Biochemist: The target is a bacterial endonuclease/exonuclease/phosphatase family protein: MVKLIAWNIARRAEAWRYLLDTDADVALLQEAAAPPADVARRLDIDPAPWQTAGAGVNRTWRAATVRLSSRVEVQWVESKPVADASPGELAVSRPGTLSAAIVTPPNGRPFVVASMYAPWERPHATTESR

The starting nanobody, numbered sequentially, is: QVQLVESGGGSVQPGESLRLSCQASGRTFSSLTMAWYRQAPGKQRELVARISSDGRTDYGDSAWGRFTISRDNTRNTVYLQMTSLNVEDTAVYYCNGRHPVIPIKDFPYEYWGRGTQVTVSS

Here is the predicted structure of the unmutated complex.
Amino acid sequence: MVKLIAWNIARRAEAWRYLLDTDADVALLQEAAAPPADVARRLDIDPAPWQTAGAGVNRTWRAATVRLSSRVEVQWVESKPVADASPGELAVSRPGTLSAAIVTPPNGRPFVVASMYAPWERPHATTESR
Amino acid sequence: QVQLVESGGGSVQPGESLRLSCQASGRTFSSLTMAWYRQAPGKQRELVARISSDGRTDYGDSAWGRFTISRDNTRNTVYLQMTSLNVEDTAVYYCNGRHPVIPIKDFPYEYWGRGTQVTVSS
Repeated sequence: MVKLIAWNIARRAEAWRYLLDTDADVALLQEAAAPPADVARRLDIDPAPWQTAGAGVNRTWRAATVRLSSRVEVQWVESKPVADASPGELAVSRPGTLSAAIVTPPNGRPFVVASMYAPWERPHATTESR
Repeated sequence: QVQLVESGGGSVQPGESLRLSCQASGRTFSSLTMAWYRQAPGKQRELVARISSDGRTDYGDSAWGRFTISRDNTRNTVYLQMTSLNVEDTAVYYCNGRHPVIPIKDFPYEYWGRGTQVTVSS
């Protein structure tokens, strides 16, 4: 059985340290800022850049999937902005809002997991009227 | 497009050591996560050891403390050094390679060797 954690860590660095000691296999994180360097060396983390693209706003956090244990294999699925994606590629409207991976359990079939984040904000009349 | 060929298997006595090698063909070896799995008769295949492209290692429960995985990217080779072998280590050992990041479409996401037999008996 594969154990998953789904967690909006709100850019908190201490959440990463709790993940080092969990008994779960995969974490599906939202609002993840880059981990501390010592944590980054100990976990296998979606290698995409630590940013979320947005209209006129740069964010230094993203959705991220993380392998927490040696019991599973994890392979991250590349995604591209809709404007840049070819047929058959995973396309997203805003890079950083999706982290998808294929998880392979030790004696089971592979399956897909995804962490998605769609932050709700006060409406931006000029950017949202398009 | 990657072929994996294991070598170094054979028969040994309990307590002895053995070194397995896996030679990869193709130019993508340095980007792969490499692993050794084993399967004894009547048992499920299990992870023995894994090594990422940047050299980070993980070990399965049966190998912990006795086996060491390593890689040589200049020779496209991954190794498994096995020490303190016992009869329960008798199995076919398989080399495995996986791409850590994959495109969705029709991409082979892992490769397997044919296996090499290790037999531990007195």

Structural biologist: All structures and outcomes here are computed predictions, untested by experiment.

Biochemist: In the binder's CDR3, K105 grazes target G88 and D106 has no steady contact. Any binding benefit from K105E/D106L?

Structural biologist: None. It's a large predicted liability, leaving no reliable pose. Such sparse contacts don't explain the loss.

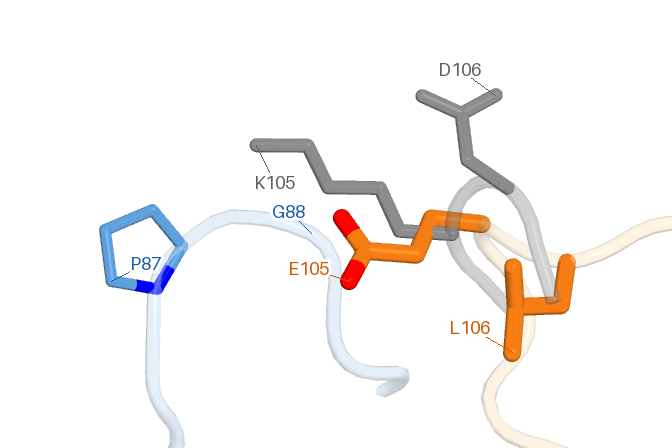
K105E/D106L near target P87 and G88, with old side chains gray, new ones orange and target residues blue. Dashes in these pictures mark polar contacts in a single prediction; the description keeps to bonds found in a majority of the models.

Biochemist: Binder P108, like D106, lacks a steady contact. Does D106F/P108G improve or worsen binding?

Structural biologist: It sharply worsens predicted binding, and the pose becomes uncertain. Both rounds remove D106, which might support the loop's shape, but neither isolates it.

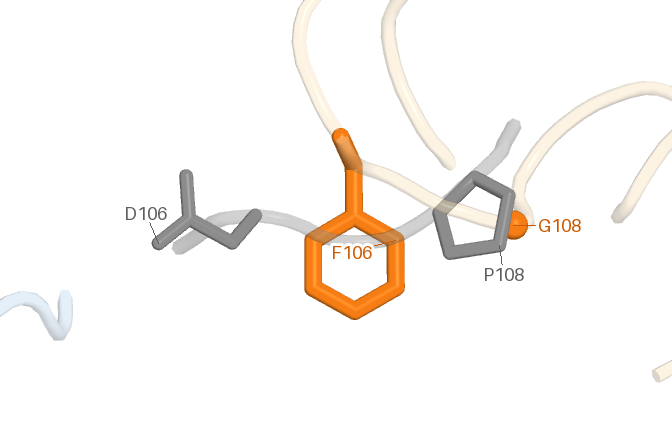
D106F/P108G, with no target residue close enough to show.

Biochemist: R56 in CDR2 forms a salt bridge with target D44, and Y109's backbone hydrogen-bonds to target Q75. Would you keep R56Y/Y109M or drop it?

Structural biologist: Drop it; predicted binding suffers badly, with no convincing placement. Tyrosine cannot supply the charge that pairs with D44, though either change could be responsible.

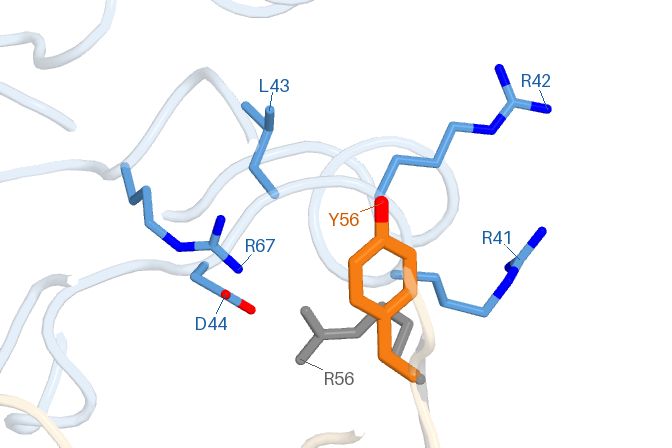
R56Y beside target R42, D44 and R67.

Biochemist: R50 in CDR2 pairs with target E73 and hydrogen-bonds to target S70's backbone, near the like-charged R67. Binder V101 rests against target P47, W76 and E78. Should R50E/V101E be avoided?

Structural biologist: Yes, predicted binding drops steeply and no dependable pose emerges. The new glutamates would face target E73 and E78, so repulsion is plausible.

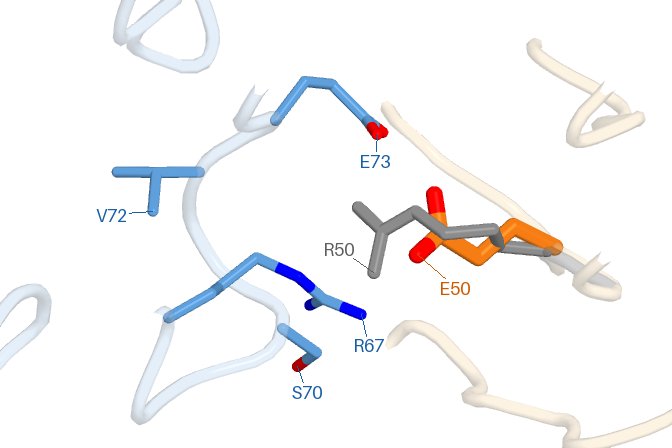
R50E beside target R67, S70 and E73.

Biochemist: In CDR3, R98 leans on target E73. Binder I102 touches target Q75 and I102, and makes backbone hydrogen bonds with target W76 and E78. Any benefit from R98P/I102P?

Structural biologist: None; the predicted cost is large and the pose unresolved. Proline has no backbone NH, so at binder position 102 it probably disrupts pairing with the target strand. R98P may contribute too.

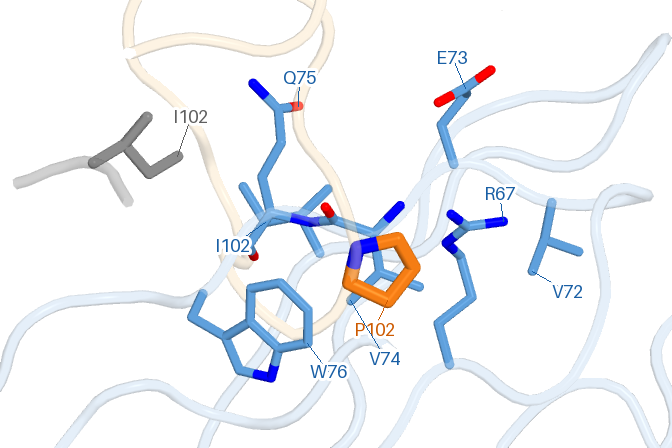
I102P beside target Q75, W76 and I102.

Biochemist: R50S/Y109E changes the binder residues contacting target E73 and Q75, respectively. Does it improve or worsen binding?

Structural biologist: It worsens predicted binding greatly, with no trustworthy pose. Serine cannot replace the salt bridge to E73, although this pair doesn't separate the two effects.

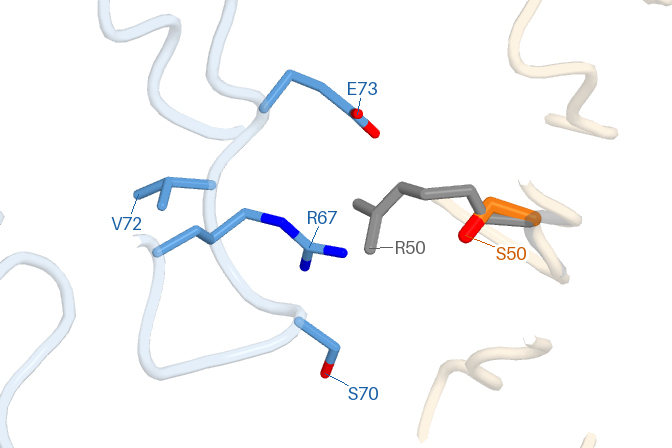
R50S beside target R67, S70 and E73.

Biochemist: H99 in CDR3 hydrogen-bonds to target Q75 through its backbone. Keep H99P or drop it?

Structural biologist: Keep it; predicted binding improves, making this the reference. The backbone bond survives, and binder R56 now lies against target R42. Proline may steady the loop in its binding shape.

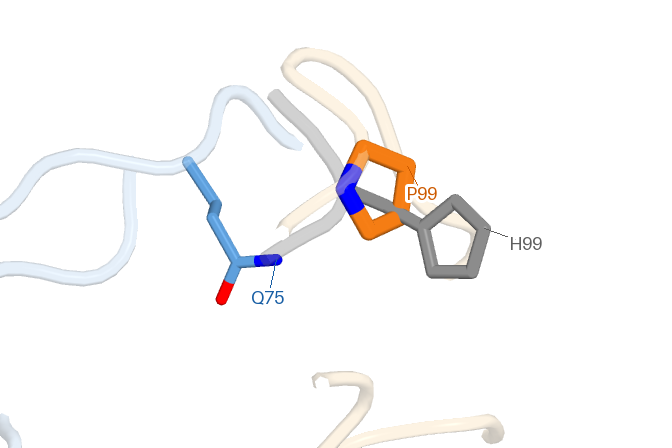
H99P beside target Q75.

Biochemist: D58 in CDR2 pairs with target R67 and touches target S70, while P100 in CDR3 bonds backbone to backbone with target W76. Should D58E/P100K be avoided?

Structural biologist: No, it boosts predicted binding and becomes the reference, retaining H99P. E58 preserves the aspartate's contacts. K100 keeps the backbone bond and adds packing against target P47 and W76, probably through its long hydrocarbon stem. Binder R50 gains a salt bridge to target D44, while framework Y37 loses its hydrogen bond to target E73. Neither change can take sole credit.

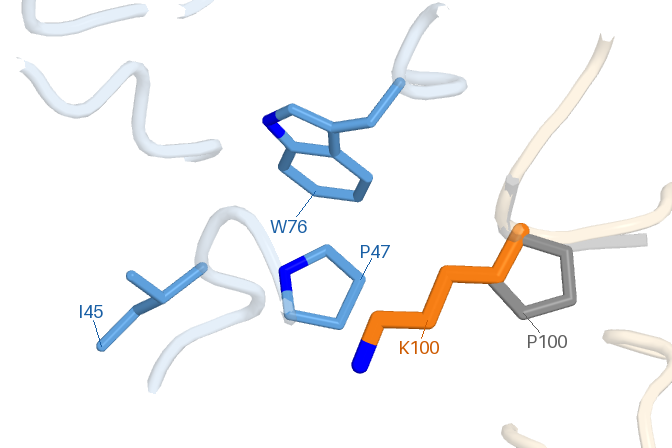
P100K beside target I45, P47 and W76.

Biochemist: Binder R50 now bridges target D44 and E73, and R98 lies against target E73 and Q75. Any benefit from R50H/R98A?

Structural biologist: None. It's a severe predicted liability, without a credible pose. Removing both arginines probably leaves this acidic patch short of positive partners; histidine is shorter and mostly uncharged.

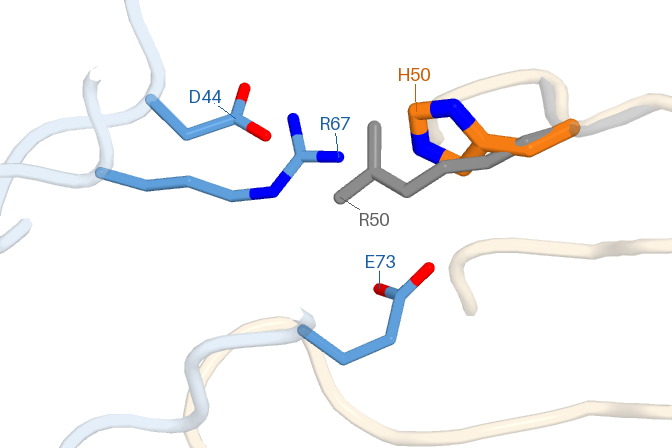
R50H beside target D44, R67 and E73.

Biochemist: Does R50A alone, at that same bridge between target D44 and E73, improve or worsen binding?

Structural biologist: It worsens predicted binding substantially. Alanine makes no lasting contact, and binder E58 ends up near the like-charged target E73. This isolates R50's importance: it probably both links the target's acids and shields E58 from them.

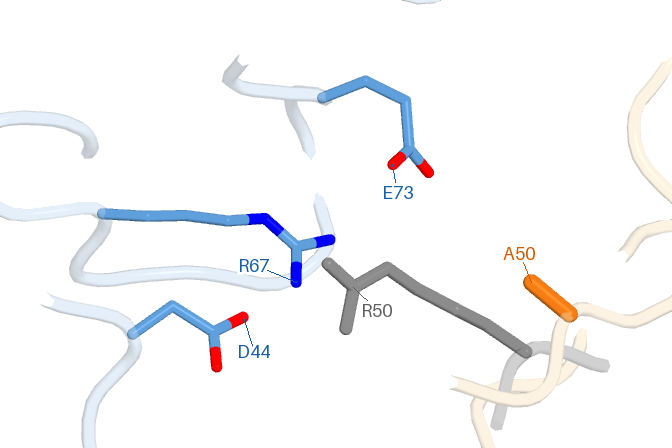
R50A beside target D44, R67 and E73.

Biochemist: Binder V101 currently nestles against target P47 and E78. Keep V101W or drop it?

Structural biologist: Drop it; predicted binding suffers heavily. Tryptophan retains those neighbors and also reaches target A48 and V77, so the contacts alone don't explain it. Its bulk might strain the adjacent backbone pairing.

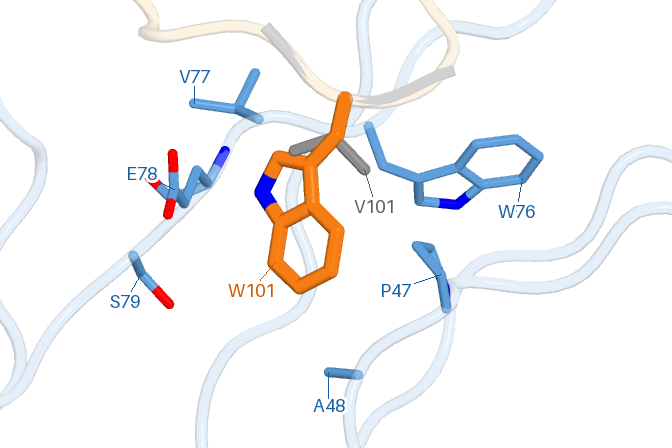
V101W beside target P47, A48, V77 and E78.

Biochemist: T33 in CDR1 only brushes target E73, one of R50's salt-bridge partners. Should T33H/R50V be avoided?

Structural biologist: Yes, predicted binding falls a long way, and the placement is unreliable. Losing R50's charge could be enough, so this says little about T33H.

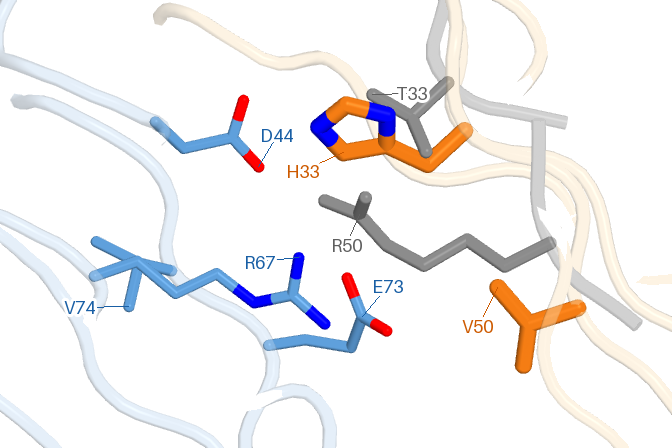
T33H/R50V near target D44, R67 and E73.

Biochemist: Binder P108 still has no steady contact, and Y109 has its backbone bond to target Q75. Any benefit from P108G/Y109E?

Structural biologist: Yes, a predicted benefit, and both changes join the reference. E109 keeps the bond, and G108 lightly touches target Q75 and I102. Binder K105 gains a backbone hydrogen bond with target G88, and binder F107 settles against target V112. Glycine may let the loop reseat, though neither change is isolated. Each appeared in a losing pair earlier, suggesting that their partners, D106F and R50S, or the older background caused those losses.

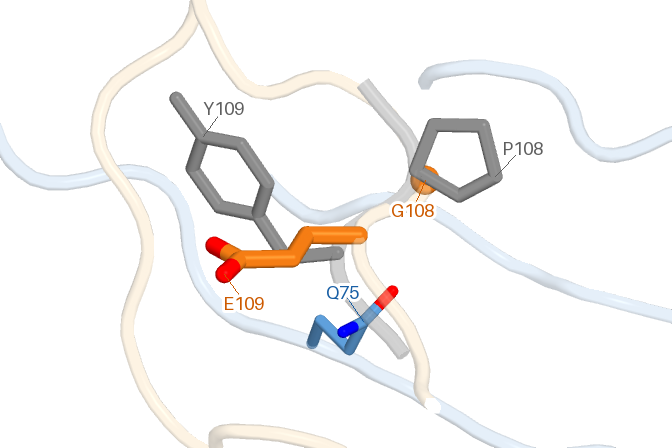
P108G/Y109E near target Q75.

Biochemist: Binder R56 touches target R42 and pairs with D44; binder I102 still sits against target Q75 and I102. Does R56S/I102T improve or worsen binding?

Structural biologist: It worsens predicted binding considerably. S56 has no stable contact, and T102 keeps the backbone bonds but loses the packing. Binder R50 also loses its bridge to target D44 and its packing on E73. Binder K100 picks up D44 and Y37 regains E73, apparently without compensating. Both arginine's charge and isoleucine's nonpolar surface may matter.

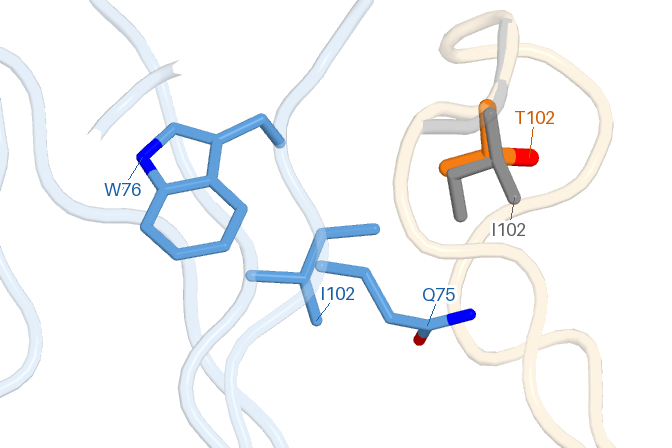
I102T beside target Q75, W76 and I102.

Biochemist: Binder R50 spans target D44 and E73, while E58 pairs with target R67. Keep R50L/E58F or drop it?

Structural biologist: Drop it; predicted binding suffers greatly. L50 only skims target D44 and R67, while F58 lies against target L43, L68, S69 and S70. Binder K100 gains a bridge to D44, but R56 loses its own, and framework Q44 lets go of target N107. Nonpolar packing seems a poor substitute for this charge network.

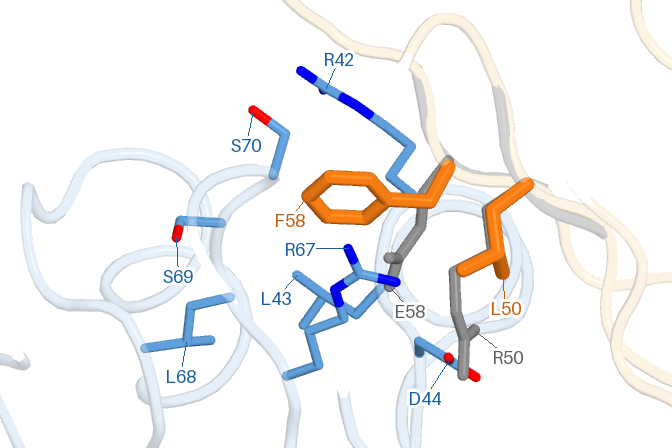
R50L/E58F near target L43, D44, R67 and S70.

Biochemist: Which design is best overall?

Structural biologist: The one carrying D58E/H99P/P100K/P108G/Y109E, with a confidently modelled interface and far better predicted binding than the start: QVQLVESGGGSVQPGESLRLSCQASGRTFSSLTMAWYRQAPGKQRELVARISSDGRTEYGDSAWGRFTISRDNTRNTVYLQMTSLNVEDTAVYYCNGRPKVIPIKDFGEEYWGRGTQVTVSS

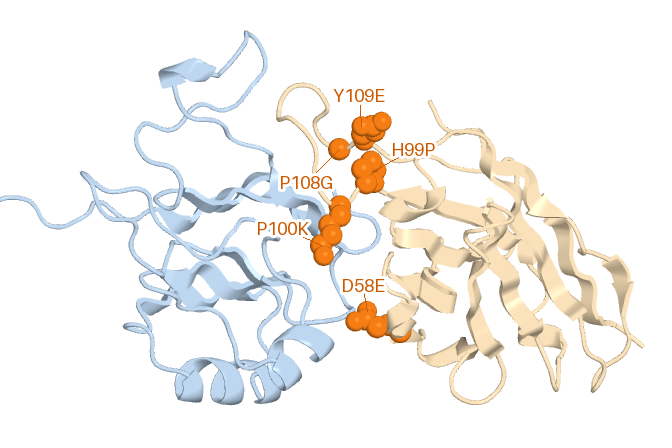
The final complex, with the target pale blue, the binder pale orange and changed side chains as orange spheres.

Biochemist: What does this target want from a binder?

Structural biologist: The predictions favor complementary charges in CDR2: R50 between target D44 and E73, R56 toward D44, and an acid at 58 facing target R67. Nearby, binder R98 rests on target E73, and framework Q44 and R45 hydrogen-bond to target N107.

They also favor a CDR3 whose backbone bonds to target Q75, W76, E78 and G88. On the binder, that goes with proline at 99, a long lysine at 100, compact valine at 101, and nonpolar I102, I104 and F107 packed against the target. G108 and E109 are favored as a pair.

The predictions argue against replacing R50 or putting tryptophan at 101. On the weaker evidence of paired changes, they also disfavor losing binder R56, R98 or D106, an acid at 101, and proline or threonine at 102.